The target is an HD domain-containing protein from Butyricicoccus.

Target sequence: MHDTAANILLAACAYNGADPKRNHHLLKVHNYCRMIAEGEQLDAHTRFVLEAAAALHDIGIHEAERVHGSTSGAYQQLEGPPIARQLLAPFALPAEDVERICWLIAHHHTYSPIDGIDHQILLEADFLVNAWEEPFSDQQIRHFYTHIAATETGKALLRAHYLPDIT

Starting minibinder: RRDRDDPEYRAEILRVVDELIRIAESRPGGAITEEEILRYLIRNHPELTGAEDFIVVLEYMERFGW

Modelled complex:
Amino acid sequence: MHDTAANILLAACAYNGADPKRNHHLLKVHNYCRMIAEGEQLDAHTRFVLEAAAALHDIGIHEAERVHGSTSGAYQQLEGPPIARQLLAPFALPAEDVERICWLIAHHHTYSPIDGIDHQILLEADFLVNAWEEPFSDQQIRHFYTHIAATETGKALLRAHYLPDIT
Amino acid sequence: RRDRDDPEYRAEILRVVDELIRIAESRPGGAITEEEILRYLIRNHPELTGAEDFIVVLEYMERFGW
């Protein structure tokens, strides 16, 4: 019995190497994507594409630092897709799935415009984790909740974790 | 060299982002331009006027709805 998304996540963790901060981040984002996808009733194919993209979304960060001296979102988005193609090759995925996964990686720091429910959920899941890890202030979290968050499940998670005054 | 992996740098940038959010919210329409952000950094945070610092501030501002 094979769980392809879990094996992609395993490959991403192996690629990152001795970087437990990064690998723990990926595990959290991946699981929040699963939680939100379930609450939003996404079909199995869209869930798979989203979960794979979540596992790989930060895969460019070490190369961005090495090549550009910067881990800014733009450099991560530039460097991630080629690495993701290499890591996905053994899984023999349909070409359109590889292209969508790479597109999501290339836009995981892009908030205008947001393209599709998979992109929306990835941004919400990543924010849920970063809100604690960075950390973000209450004001910063409220602005994301008000202006960027859109799914009912993602907003409910944001309220439960960070904004208990909003009912 | 300072970057987003440094928690002290990240905290400094995010405090500046909070200042910018308060400025934007004090204005009609709640808006602030990239040029206003750059001018604010030059005047108030001269240690953060590198091109990379400005890019990082803009990326955070976009994430929070600007």

Every structure and binding effect described here was computed, not measured.

The first round made Glu59→Leu + Glu62→Gln + Gly65→Lys in the binder. In helix 3, Glu59 had rested on target Ser72 and hydrogen-bonded to the Gly73 backbone, while Glu62 bonded to the backbone of target Tyr111 and Ser112. Gly65, in the following loop, grazed target His147 and Ile148. Prediction placed the variant far below the template, the best design so far, and it was dropped. No reliable binding pose emerged, and no single replacement could be blamed.

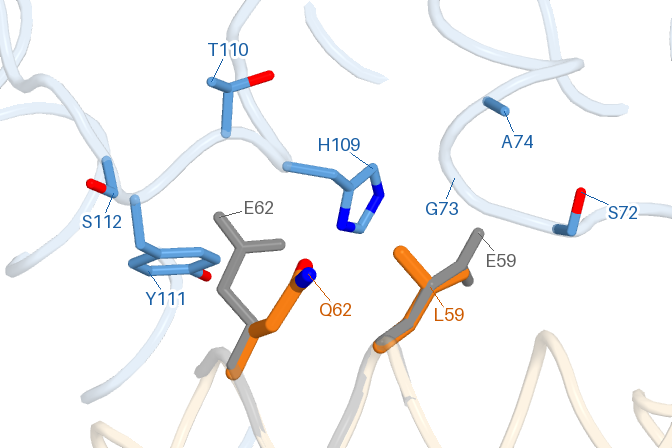
Glu59→Leu + Glu62→Gln laid onto the template's pose near target Ser72, Gly73, Tyr111 and Ser112, with old side chains gray, new ones orange and target residues blue. Only one of the repeated predictions is pictured each time, with dashes for its possible hydrogen bonds; a bond that most other predictions lack is treated as absent in the text.

Arg63→Gln + Phe64→Met changed two helix 3 residues that lay against target Phe127 and Phe136. Arg63 also hydrogen-bonded to target Tyr111, and Phe64 touched Gln140. The predicted effect on binding was neutral, so the template stayed. Both new side chains preserved those contacts, which may explain the tie, and the Met64 backbone bonded to target His143.

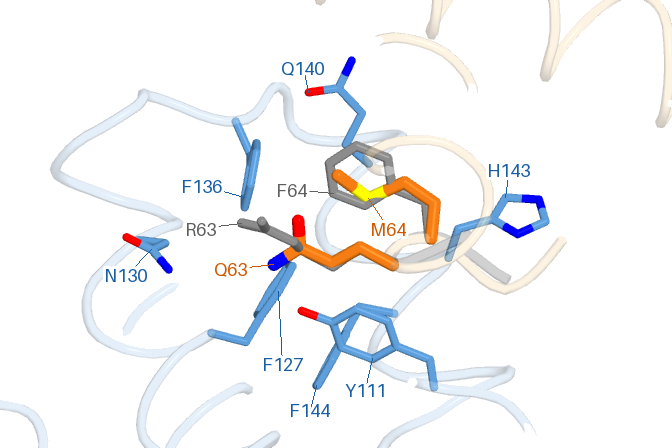
Arg63→Gln + Phe64→Met beside target Tyr111, Phe127, Phe136 and Gln140.

Asp5→Asn altered a binder loop residue that formed a salt bridge with target Arg22. In the model it seemed to hurt binding, and it was discarded. Asn5 only brushed target Thr71. Asparagine resembles aspartate in size but is uncharged, so the charge probably mattered here.

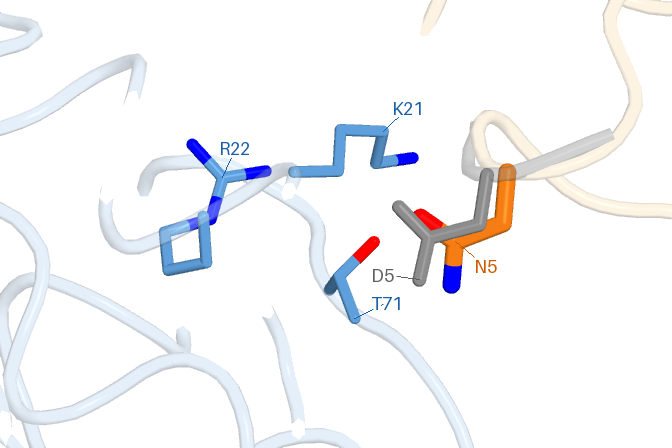
Asp5→Asn near target Lys21, Arg22 and Thr71.

Glu52→Leu replaced a helix 3 residue that hydrogen-bonded to target Ser70. The result was probably a worse binder, by prediction, and was not kept. Leu52 hardly reached the serine. A hydrocarbon side chain cannot accept a hydrogen bond from a hydroxyl, and this one apparently found little packing to compensate.

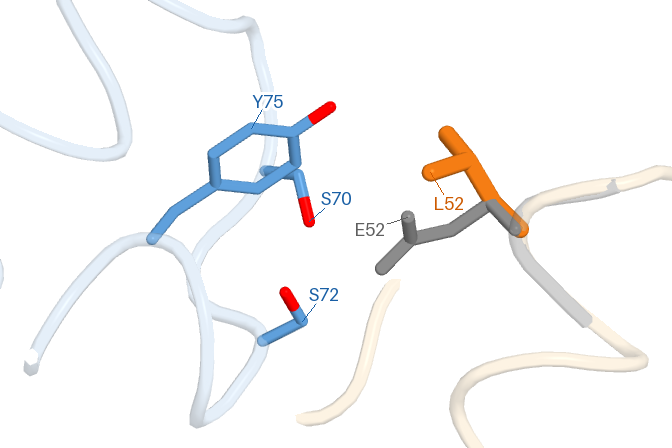
Glu52→Leu near target Ser70, Ser72 and Tyr75.

Next came Asp5→Glu + Ile21→Met + Arg22→Asp. Binder Asp5 paired with target Arg22; in the binder's helix 1, Ile21 leaned on target Gln139 and His143, and Arg22 skimmed Gln139. The computed ranking put this variant above the template, which it replaced. Glu5 formed a salt bridge with target Lys21, Met21 extended its packing to Gln140, and Asp22 hydrogen-bonded to Gln139, although binder Glu25 lost its hold on His143. A retained charge, a longer flexible side chain and a new hydrogen-bond acceptor could each have contributed.

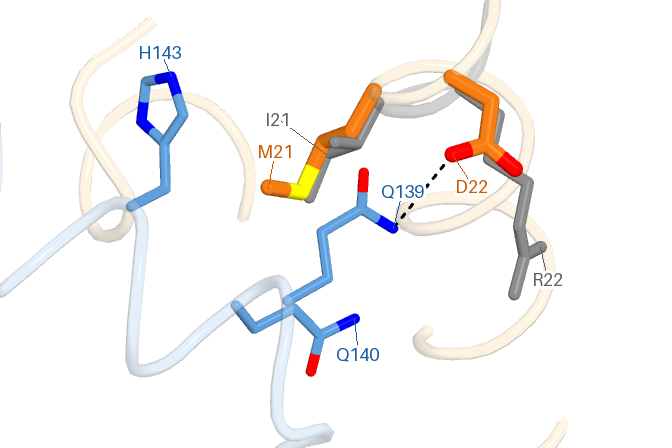
Ile21→Met + Arg22→Asp beside target Gln139, Gln140 and His143.

Asp18→Leu changed a helix 1 residue that hydrogen-bonded to target Ser137, Gln139 and Gln140. The predicted effect was a large reduction in binding, and Asp18 was retained. The variant could not be placed on the target with confidence. Leucine has roughly aspartate's shape but no polar side-chain atoms, so it likely left this cluster of hydrogen-bond donors without a partner.

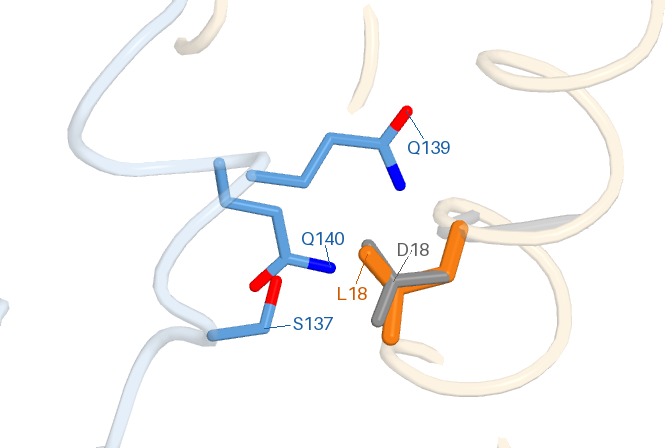
Asp18→Leu laid onto the template's pose near target Ser137, Gln139 and Gln140.

Phe64→Trp enlarged the binder ring that sat against target Phe127, Phe136 and Gln140. This seemed to hurt modelled binding badly and was rejected. Trp64 packed against His143 but no longer against Phe127, and binder Glu62 lost its bond to the target Tyr111 backbone. Since both phenylalanine and methionine had reached Phe127, the double ring was probably too bulky to settle in the same place.

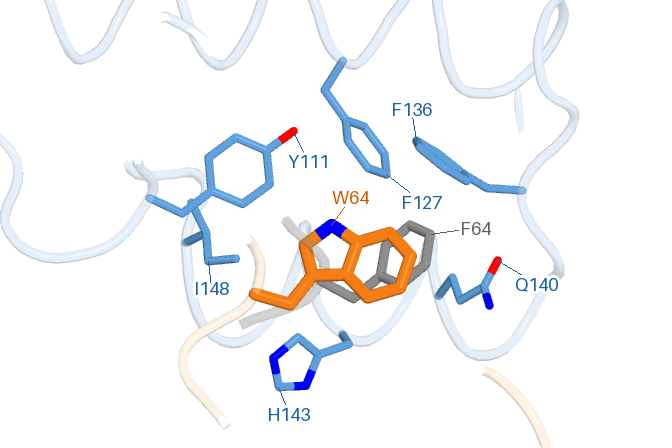
Phe64→Trp among target Phe127, Phe136, Gln140 and His143.

Arg10→Phe + Glu62→Leu + Gly65→Gln followed. In helix 1, Arg10 held target Glu134 through a salt bridge, packing and a hydrogen bond to its backbone. Binder Glu62 contacted target Tyr111, and Gly65 lightly touched His143, His147 and Ile148. The variant was predicted to be a far worse binder, and the template stood. No dependable pose was found. Losing the arginine's charge was a plausible cause, but the other replacements could not be excluded.

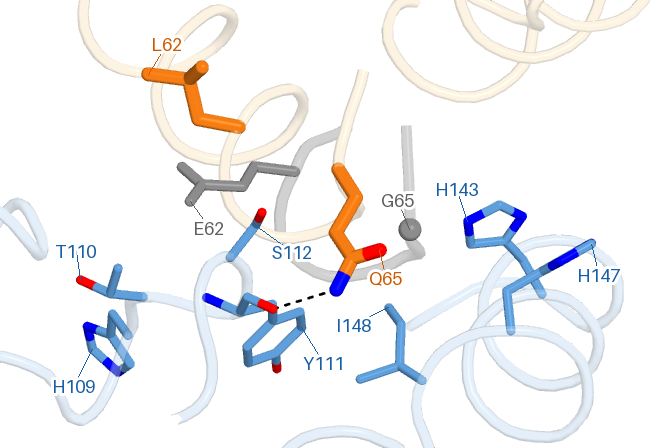
Glu62→Leu + Gly65→Gln near target Tyr111, Ser112, His143, His147 and Ile148.

Arg63→Gln was then tried alone. In the current template, Arg63 packed against target Tyr111, Phe127 and Phe136 and formed a salt bridge with Glu134. Prediction placed the variant above the template, and it was carried forward. Gln63 gave up the salt bridge but kept the packing and hydrogen-bonded to Tyr111. Elsewhere, binder Asp3 gained bonds to target Thr71, and Glu59 to the target Ala74 backbone. A neutral amide may suit these aromatic surroundings better than a charge. The earlier tie had involved Phe64→Met and a different template, either of which could have masked the benefit.

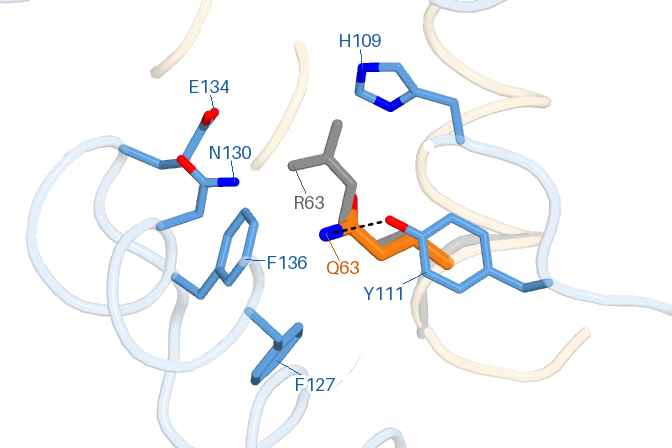
Arg63→Gln among target Tyr111, Phe127, Glu134 and Phe136.

Glu62→Thr + Trp66→Phe shrank two binder side chains. Glu62 had bonded to the backbone of target Tyr111 and Ser112, and the terminal Trp66 lay on target His143. The computed effect was an improvement, and this became the template. Phe66 still lay on His143, while Thr62 made only glancing contact with target Tyr111 and Ile148. The contacts did not explain the gain, but they suggested that the bonds from Glu62 were dispensable.

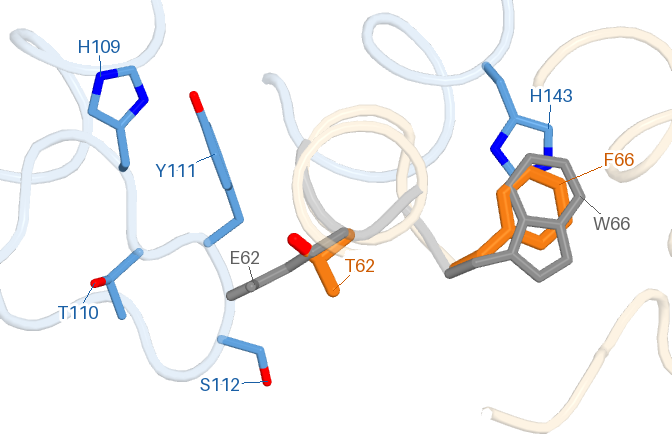
Glu62→Thr + Trp66→Phe near target Tyr111, Ser112 and His143.

Leu14→Lys + Met21→Ile acted on helix 1, where Leu14 packed against target Phe136 and Met21 against target Gln139, Gln140 and His143. The pair seemed to hurt predicted binding severely and was set aside. Lys14 gained a salt bridge with target Glu134 and hydrogen bonds to the nearby backbone, while Ile21 lost Gln140. Binder Asp3 also let go of target Thr71. Burying a charge beside Phe136 may have cost more than the new bonds repaid, although the return to isoleucine could have shared the blame.

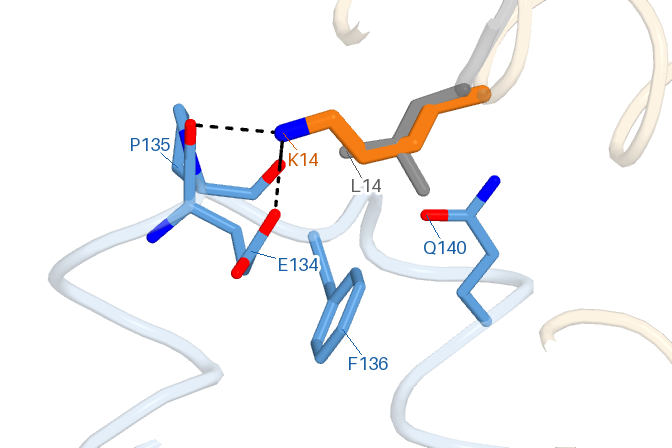
Leu14→Lys beside target Glu134, Pro135, Phe136 and Gln140.

Leu38→Gln + Val56→Leu changed residues in the binder's helices 2 and 3, neither in lasting contact with the target. By prediction this was probably a neutral change, and it was not adopted. The new side chains also stayed off the interface, and a salt bridge that appeared between binder Arg4 and target Glu134 brought no evident benefit.

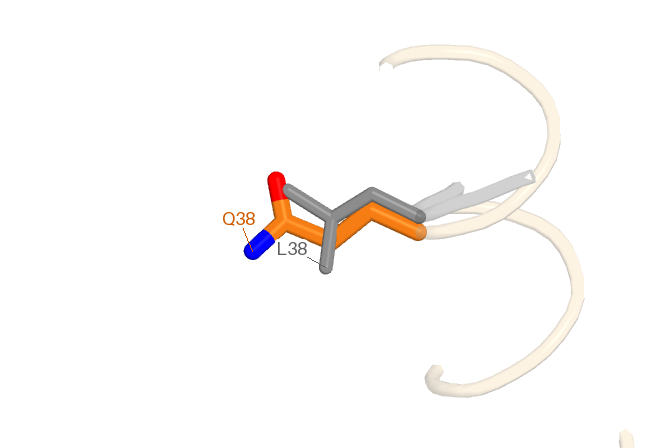
Leu38→Gln, with no target residue close enough to draw.

Val57→Ala trimmed a helix 3 residue that had no stable target partner. Its predicted binding was level with that of the template, which remained in place. Ala57 had no partner either, so the lost methyl groups apparently mattered little to the interface.

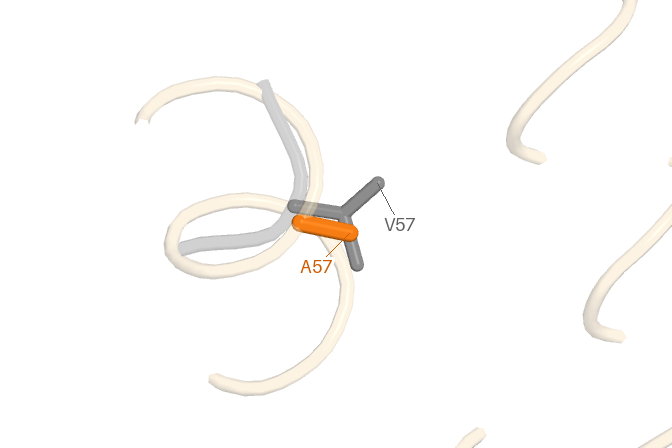
Val57→Ala, with no target residue in range.

Val17→Asn + Gly65→Ile altered two binder residues with only faint contacts: Val17, in helix 1, with target Gln140, and Gly65 with target His143, His147 and Ile148. The modelled effect was a large reduction in binding, and both were dropped. No credible pose remained. Asparagine might have destabilized the helix, or isoleucine might have lacked the room or backbone freedom that glycine enjoyed.

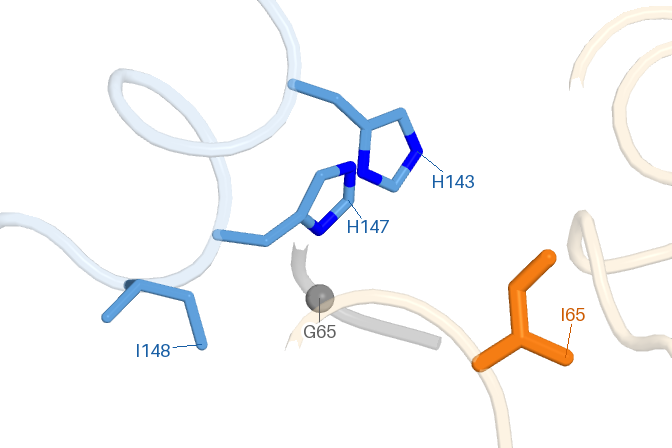
Gly65→Ile laid onto the template's pose near target His143, His147 and Ile148.

Ala31→Ser + Thr33→Ser + Ile55→Glu changed two binder loop residues and one in helix 3, none consistently touching the target. The set seemed binding-neutral in the model and was not taken up. All three stayed out of contact, the likely reason for the tie, while binder Glu59 traded its contacts with target Ser72 and Ala74 for a hydrogen bond to His109.

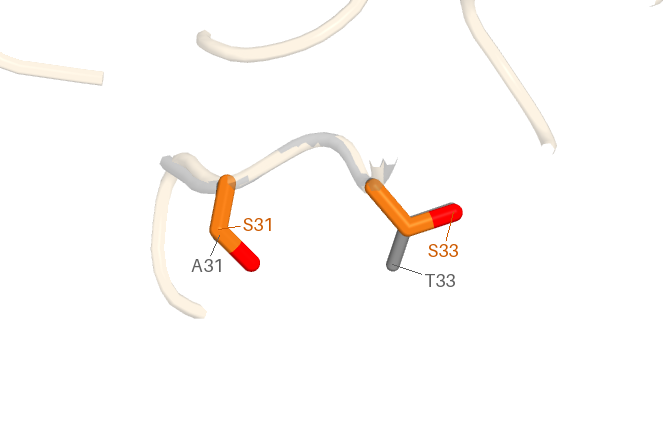
Ala31→Ser + Thr33→Ser, with no target residue near enough to show.

Arg10→Tyr + Glu25→Arg replaced the helix 1 residues that gripped target Glu134 and hydrogen-bonded to target His143, respectively. The variant was predicted to be a much worse binder and was discarded. It yielded no trustworthy pose. As with phenylalanine, a ring at position 10 could not supply the salt bridge, though the charge reversal at position 25 might also have been responsible.

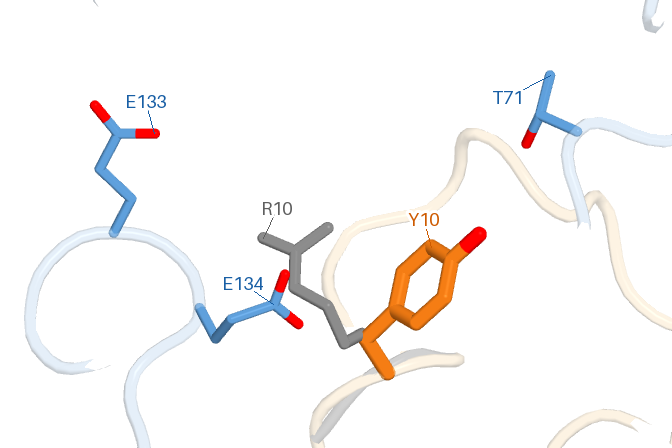
Arg10→Tyr laid onto the template's pose near target Thr71, Glu133 and Glu134.

The best design overall carried Asp5→Glu + Ile21→Met + Arg22→Asp + Glu62→Thr + Arg63→Gln + Trp66→Phe. It was predicted to bind far better than the starting design, with a confidently modelled interface.

Final sequence: RRDREDPEYRAEILRVVDELMDIAESRPGGAITEEEILRYLIRNHPELTGAEDFIVVLEYMTQFGF

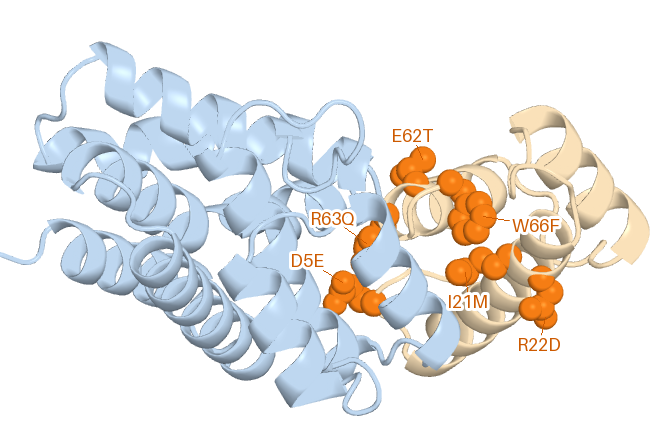
The final complex, with the target pale blue, the binder pale orange and side chains that differ from the start as orange spheres.

Against this target, the predictions favored a snug hydrophobic center ringed by polar partners. The aromatic patch of target Tyr111, Phe127 and Phe136 was best served by binder Leu14, a neutral Gln63 and a Phe64 no bulkier than it began, with Tyr60 also packing there. Single replacements supported Asp18 for the target's Ser137, Gln139 and Gln140 cluster, an acid at binder position 5 facing target Lys21 and Arg22, and a hydrogen-bond acceptor at position 52 for target Ser70. Binder Met21, Asp22, Thr62 and Phe66 belonged to improved designs, but were supported only in combination.

The predictions disfavored leucine at binder positions 18 and 52, loss of the charge at 5, tryptophan at 64 and probably lysine at 14. They also argued for keeping Arg10 opposite target Glu134 and for leaving Gly65 alone: every variant that changed either lost its pose, although neither was tested singly. Replacements away from the interface offered no predicted gain.